# Shaping a nanobody against an ArsR family regulator

The nanobody covers a mostly helical surface on its target, an ArsR family transcriptional regulator from Alphaproteobacteria. A short strand and a few loop residues complete the site, where hydrophobic side chains lie among acidic and basic ones. Binding effects described here, like the structures, are predicted by a model and are not experimental results.

Target sequence: MSGNVFEGYSDHFDAEVRLVILKALADEPAKAMSDSLIMVVLKEFAVRRSREYLHTQLDWLERQAGAVRLRKAGTAIIAHLTERGQEHLDRDGMIVGIKQPSLPR

Starting nanobody: DVQLVESGGGLVQAGGSLRLSCAASGFTISDYAMYWGRQAPGKGREWVSDIEPDSSDKYYASSVKGRFTISRDNAKNTLYLQMNNLKPEDTALYYCVKVNIREFRASLVWGQGTQVTVSS

The two are predicted to dock like this:
Amino acid sequence: MSGNVFEGYSDHFDAEVRLVILKALADEPAKAMSDSLIMVVLKEFAVRRSREYLHTQLDWLERQAGAVRLRKAGTAIIAHLTERGQEHLDRDGMIVGIKQPSLPR
Amino acid sequence: DVQLVESGGGLVQAGGSLRLSCAASGFTISDYAMYWGRQAPGKGREWVSDIEPDSSDKYYASSVKGRFTISRDNAKNTLYLQMNNLKPEDTALYYCVKVNIREFRASLVWGQGTQVTVSS
């Protein structure tokens, strides 16, 4: 049973992480990044979670949000930003569960 | 402007050693965590190792732990990767990497890369 402050906090934290991931993908020329490099990005934002946690977020972003497409390359997972994910970043159809991007300035 | 220039790559036999260097300019590495990444033929880029600004903590991918040692010389604005007991699977283009963070955006700055080829 959920409904306490920690669940609300956890959902908010995940929503922040999801936005960070989408922005990092959008900044790459290929709109794609391996999971090990996404971990580098998250570490710089002081997100100290496991690779398994990241995989859970990537699965959510693909399956629930359609904001990324995942491809396996050996043991690596390559995340590609989709058109739907870019629409969220452009504020053209917000996705519930991902933090809303700030307006420019 | 920010530049990262890797050197020290080459051809080496399995079991051998190489030391990679990354000369940074346009910023002071002492203010940043620094990273090594690599890209093996036909594969995506992957993280290899990183080191905190003051060298307090060093981290390694499981595939290289115990064989590779990251270090930095902040006075020379230079990052190093000592690679021992090299294996054919370490063959890759090795990159020095910095993360730029600005207003909730992260972008990766990559050097040109230095080729490491390990023959059996």

Residues are numbered sequentially along each chain, without an antibody numbering scheme. Each step makes one mutation in the binder and is compared with the parent sequence, the best design so far. The binder's three variable loops are CDR1, CDR2 and CDR3.

## R105->S

In CDR3, R105 forms a salt bridge with target D27. What happens when serine takes its place?

Predicted binding is about the same, and the parent sequence stays. S105 rests against target K23, so the bridge may be dispensable, or the new contact may offset its loss.

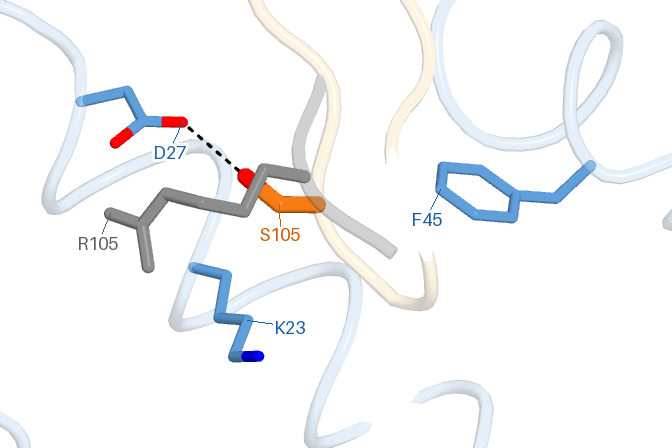
R105->S beside target K23, D27 and F45, with the old side chain gray, the new one orange and target residues blue. Each close-up shows one of several predicted models, with close polar atoms joined by dashes; the discussion ignores those that don't recur across predictions.

## L108->G

L108, also in CDR3, only grazes target E28, M33, L37 and V41. What does removing its side chain do?

The mutation is expected to hurt badly. No reliable binding arrangement emerges. Leucine may cover this largely hydrophobic patch or support the loop, while glycine offers no cover and adds flexibility.

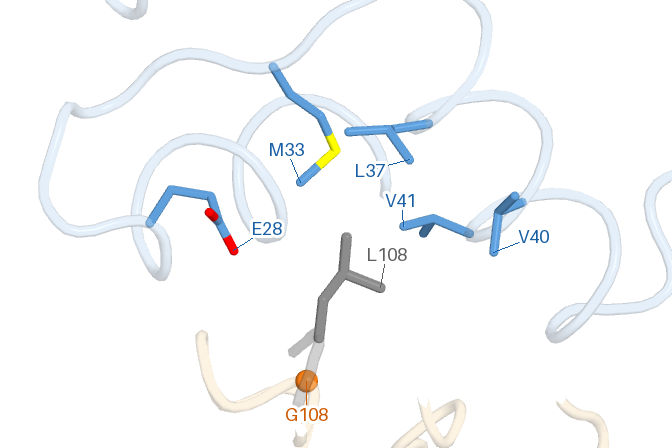
L108->G laid onto the parent's pose, near target M33, L37 and V41.

## R105->M

How does methionine fare in place of R105, the binder's salt-bridge partner for target D27?

The predicted effect is negative, and the binder's placement becomes uncertain. Lost charge alone is an unlikely cause, since serine is tolerated. A long nonpolar chain may be poorly suited to these charged surroundings.

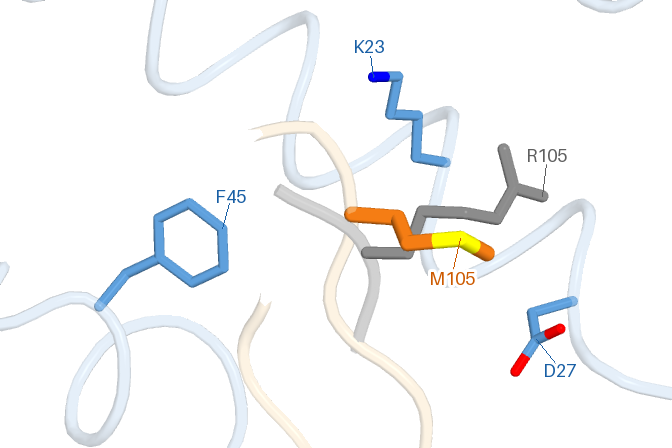
R105->M with target K23, D27 and F45.

## D50->W

D50 in CDR2 pairs its negative charge with target K43. What follows from a change to tryptophan?

This is expected to hurt binding. The model cannot place the variant with confidence, plausibly because a bulky ring fits poorly where a short acid meets lysine.

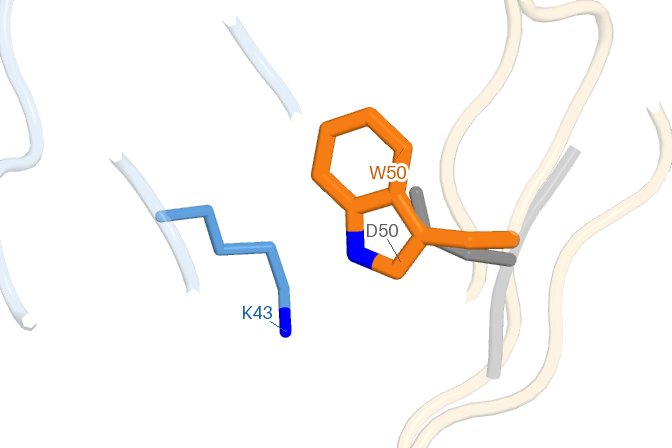
D50->W next to target K43.

## E52->I

E52, another CDR2 acid, also makes a salt bridge to target K43. What is the effect of isoleucine here?

The predicted effect is strongly negative, with no dependable model of the complex. Isoleucine offers neither charge nor side-chain hydrogen bonds, so it probably leaves the lysine's charged tip less well satisfied.

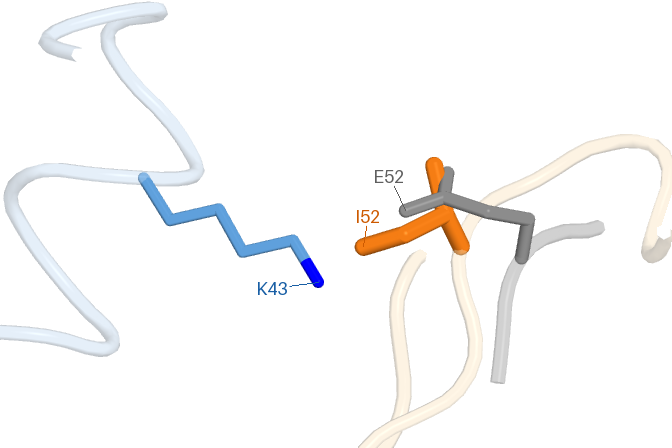
E52->I overlaid on the parent's pose beside target K43.

## L108->Y

Binder L108 lies in light contact with target E28, M33, L37 and V41. How does the larger tyrosine compare?

Tyrosine is expected to hurt a great deal. The binding geometry is left unresolved. Its ring and polar hydroxyl together may be hard to accommodate beside a mainly nonpolar patch.

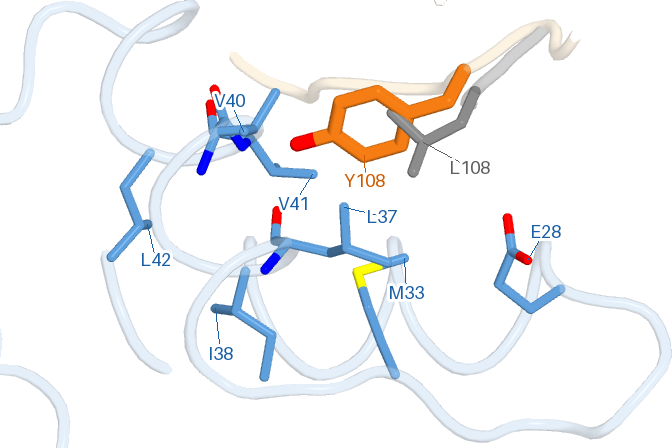
L108->Y on the parent's pose, among target M33, L37, I38, V41 and L42.

## Y35->R

Y35 in CDR1 lies against target V40 and E44 and hydrogen-bonds to the latter. What if it becomes arginine?

A large negative effect is predicted, and no convincing complex results. Although arginine could in principle pair with glutamate, it probably cannot reproduce tyrosine's flat nonpolar surface and precisely placed hydroxyl.

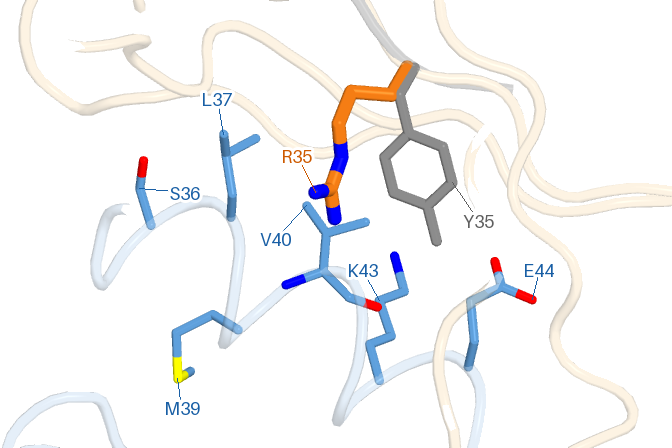
Y35->R superimposed on the parent's pose, near target V40, K43 and E44.

## E52->Q

Glutamine has nearly the shape of binder E52, which bridges to target K43, but carries no charge. How does this exchange turn out?

It is expected to hurt severely, and the binder has no well-defined placement. Together with the isoleucine result, this suggests that the negative charge itself matters here.

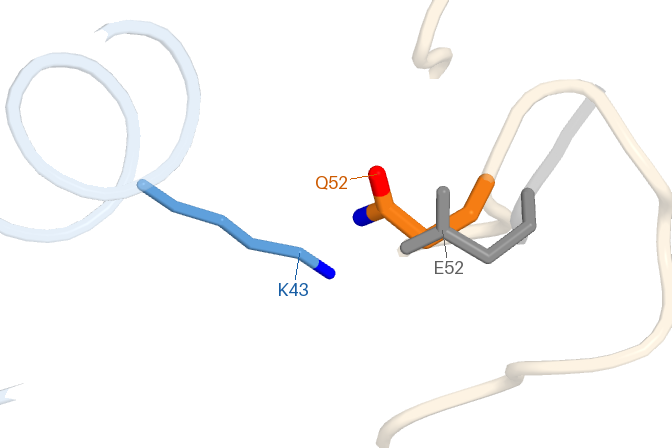
E52->Q laid onto the parent's pose beside target K43.

## Y59->R

Y59 in CDR2 leans on target K43. What does arginine do in this position?

The predicted effect is strongly positive, and Y59->R enters the parent sequence. R59 still touches target K43, which gains a hydrogen bond from binder Y35 and loses its salt bridge to binder D50. The benefit may come from this rearranged network, since charge alone would argue against putting arginine beside lysine.

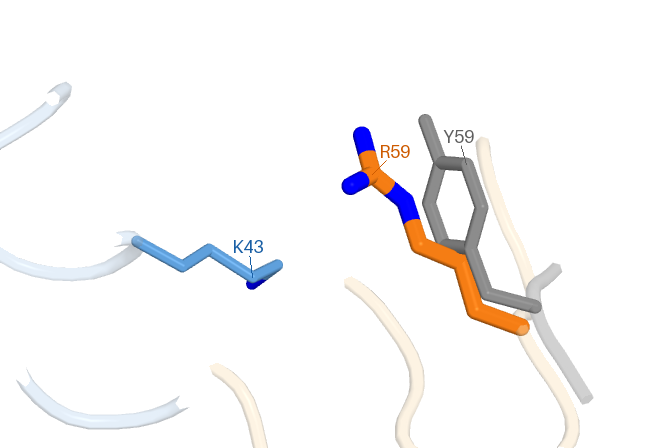
Y59->R alongside target K43.

## L108->I

In the updated parent sequence, L108 sits against target M33. Does its isomer isoleucine behave any differently?

Yes, it is expected to hurt greatly, and the complex cannot be modelled reliably. Isoleucine branches closer to the backbone, so shape seems to count here as well as hydrophobicity.

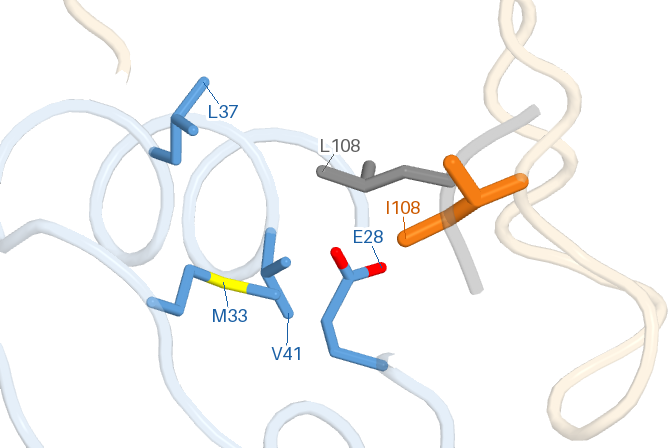
L108->I overlaid on the parent's pose, with target E28, M33, L37 and V41.

## Y35->W

Binder Y35 now hydrogen-bonds to target K43 and E44 while packing against target V40 and E44. How does tryptophan compare?

Its predicted effect is sharply negative. No trustworthy arrangement is found. Tryptophan is still aromatic, but it is wider and lacks the hydroxyl, and either difference could disturb the fit.

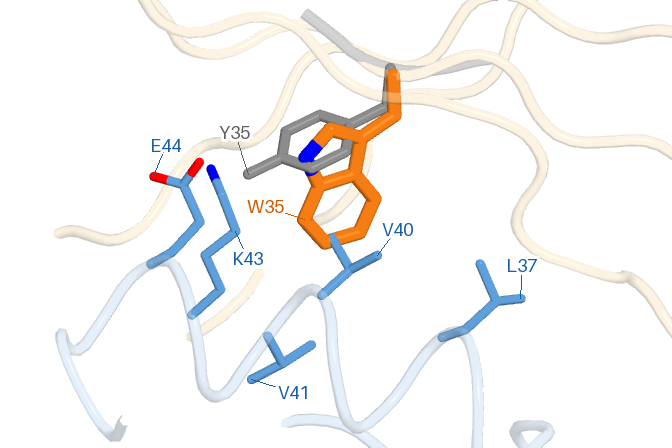
Y35->W on the parent's pose, near target V40, K43 and E44.

## I101->K

I101 in CDR3 contacts target E44 and F45. What comes of putting lysine there?

Lysine is expected to help, and it is carried forward. K101 keeps both contacts and adds a hydrogen bond to the backbone of target E44. Binder F104 also settles against target E16, L19 and V20. Lysine's carbon chain probably stands in for isoleucine while its amine supplies the polar link.

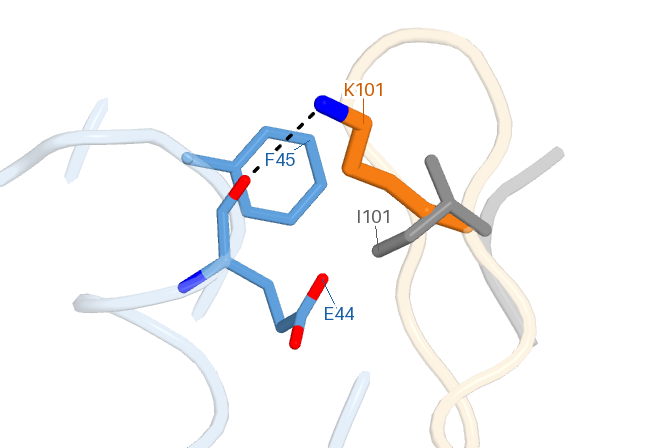
I101->K with target E44 and F45.

## S107->Y

The small CDR3 residue S107 touches target D27. What happens with tyrosine in its place?

The effect on predicted binding is negative. Y107 still meets target D27, but binder L108 loses its contact with target M33. Making room for the ring may shift the neighbouring part of the loop.

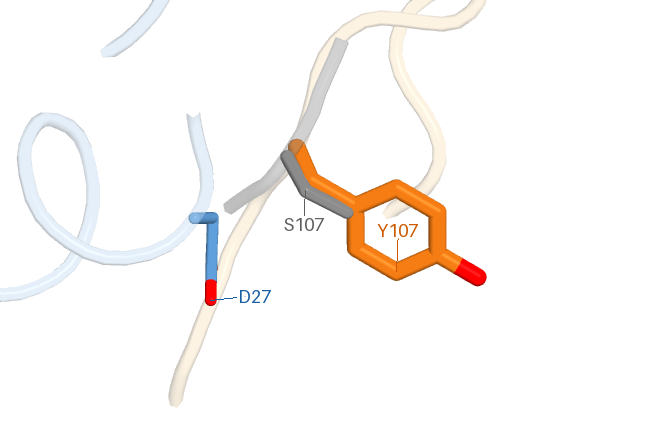
S107->Y beside target D27.

## Y35->F

Binder Y35 rests on target V40 and E44 and hydrogen-bonds to target K43 and E44. What if only its hydroxyl is removed?

This is expected to hurt substantially. F35 retains only the contact with target V40. Binder D50 regains its bridge to target K43, while binder F104 leaves target E16, L19 and V20. The hydroxyl appears central to holding this interface together.

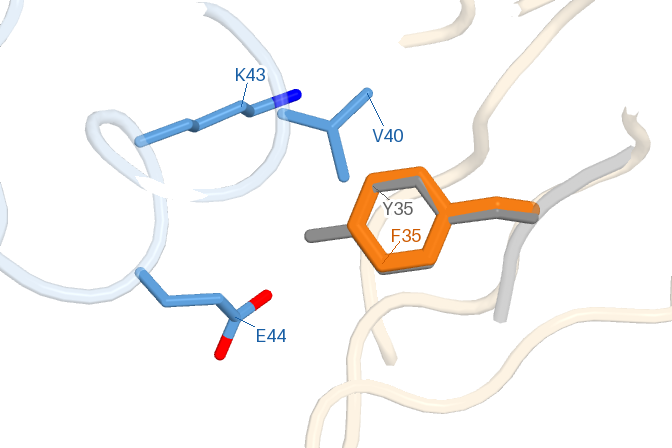
Y35->F with target V40, K43 and E44.

## F104->N

F104 in CDR3 reaches target E16, L19, V20 and K99. How does the smaller, polar asparagine fare?

Little change in binding is predicted, so the parent sequence stands. N104 merely brushes target V20, K23, F45 and K99. The contacts do not explain why losing so much packing costs so little.

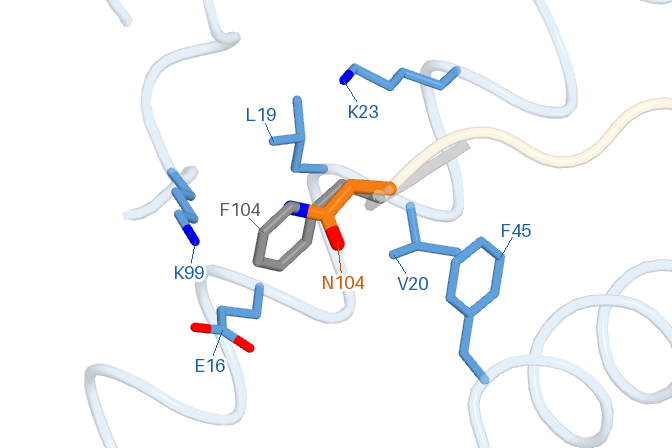
F104->N among target E16, L19, V20, K23, F45 and K99.

## D50->E

Binder D50 now makes only glancing contact with target K43. What does lengthening the acid by one carbon do?

The predicted effect is large and negative. E50 forms a salt bridge with target K43, but that lysine loses its hydrogen bond to binder Y35 and its packing with binder R59. Elsewhere, binder L108 gains contact with target V41 and binder F104 loses target E16. The longer acid seems to gain its bridge at the expense of a better network.

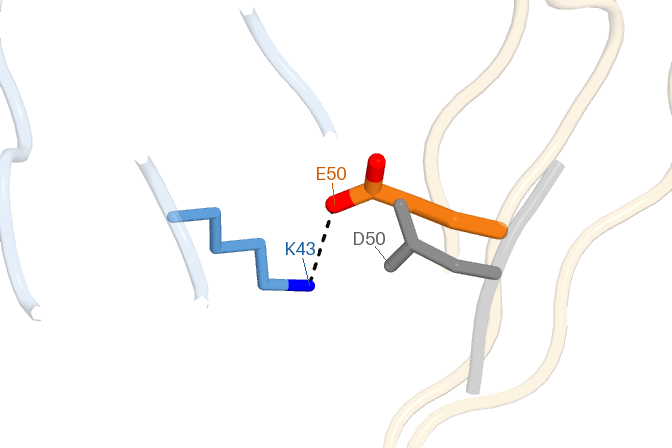
D50->E next to target K43.

## F104->L

Binder F104 spreads across target E16, L19, V20 and K99. What is the result of swapping its ring for leucine?

The swap is expected to help, and it joins the parent sequence. L104 keeps only the contacts with target V20 and K99. The shorter contact list does not explain the gain, though leucine may fit with less strain.

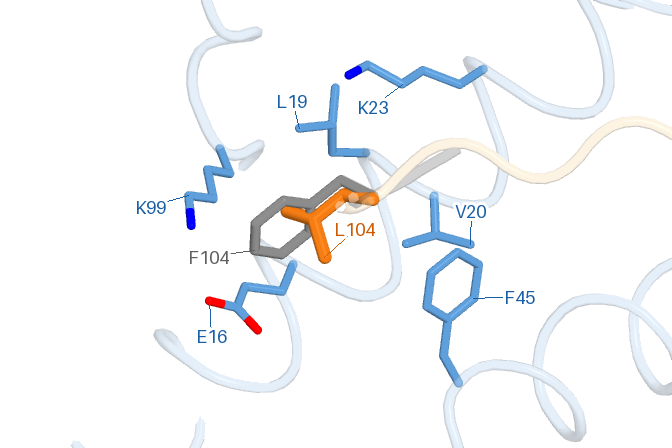
F104->L near target E16, L19, V20 and K99.

## L104->V

Binder L104 nestles against target V20 and K99. How does valine, one carbon smaller, compare?

Valine is expected to hurt considerably. It only skims target V20, K23 and F45, while binder S107 and L108 lose their contacts with target D27 and M33, respectively. Branching next to the backbone may alter the course of CDR3. Size alone seems an unlikely cause, given asparagine's neutral result against phenylalanine.

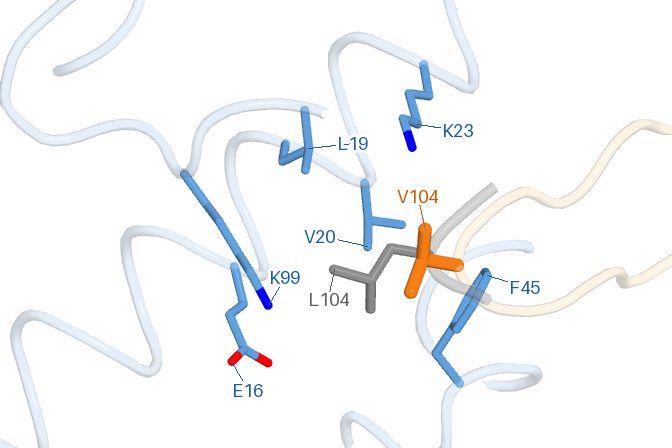
L104->V with target V20, K23, F45 and K99.

## L108->F

Binder L108 is in contact with target M33. What happens when it becomes phenylalanine?

The predicted effect is roughly neutral, and leucine stays. F108 touches target M33, L37, V40 and V41, and binder R105 gains packing against target D27, yet the added contacts bring no clear advantage. Leucine and phenylalanine may both suit this spot because they are nonpolar and branch away from the backbone.

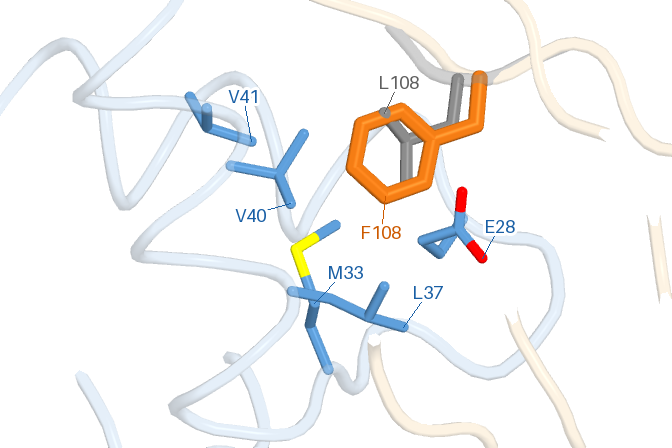
L108->F among target M33, L37, V40 and V41.

## Y59->R + I101->K + F104->L

The best design overall carries these three mutations. Their combined predicted effect is strongly positive relative to the start, and the interface is modelled with confidence.

Final nanobody: DVQLVESGGGLVQAGGSLRLSCAASGFTISDYAMYWGRQAPGKGREWVSDIEPDSSDKRYASSVKGRFTISRDNAKNTLYLQMNNLKPEDTALYYCVKVNKRELRASLVWGQGTQVTVSS

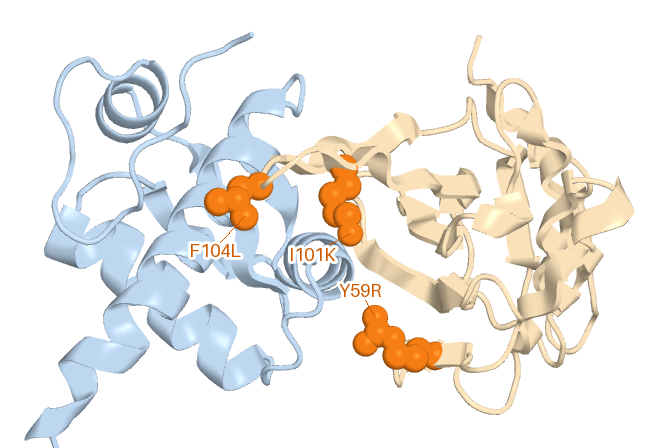
The whole final complex, with the target pale blue, the binder pale orange and side chains that differ from the start as orange spheres.

## What this target wants from a binder

Around target K43 and E44, the predictions favor a precise polar network. On the binder, that means tyrosine with its hydroxyl at 35, a negatively charged glutamate at 52, the short aspartate at 50 and arginine at 59. Lysine at 101 combines packing on target E44 and F45 with a hydrogen bond to the target backbone.

For the hydrophobic contacts, they favor leucine at binder position 104, against target V20 and K99, and leucine or phenylalanine at 108, against target M33. Near target D27, binder position 105 accepts arginine or serine, and 107 does better with serine than tyrosine. Binder framework residues R45, W47 and W110, along with V99 and A106 in CDR3, also contact the target, but no alternatives are tested there.

In the binder, the predictions argue against replacing Y35, neutralizing E52, enlarging D50 or placing methionine at 105. They also disfavor valine at 104 and glycine, isoleucine or tyrosine at 108. An extra contact or salt bridge does not by itself improve predicted binding, so each mutation is best judged together with its effect on its neighbours.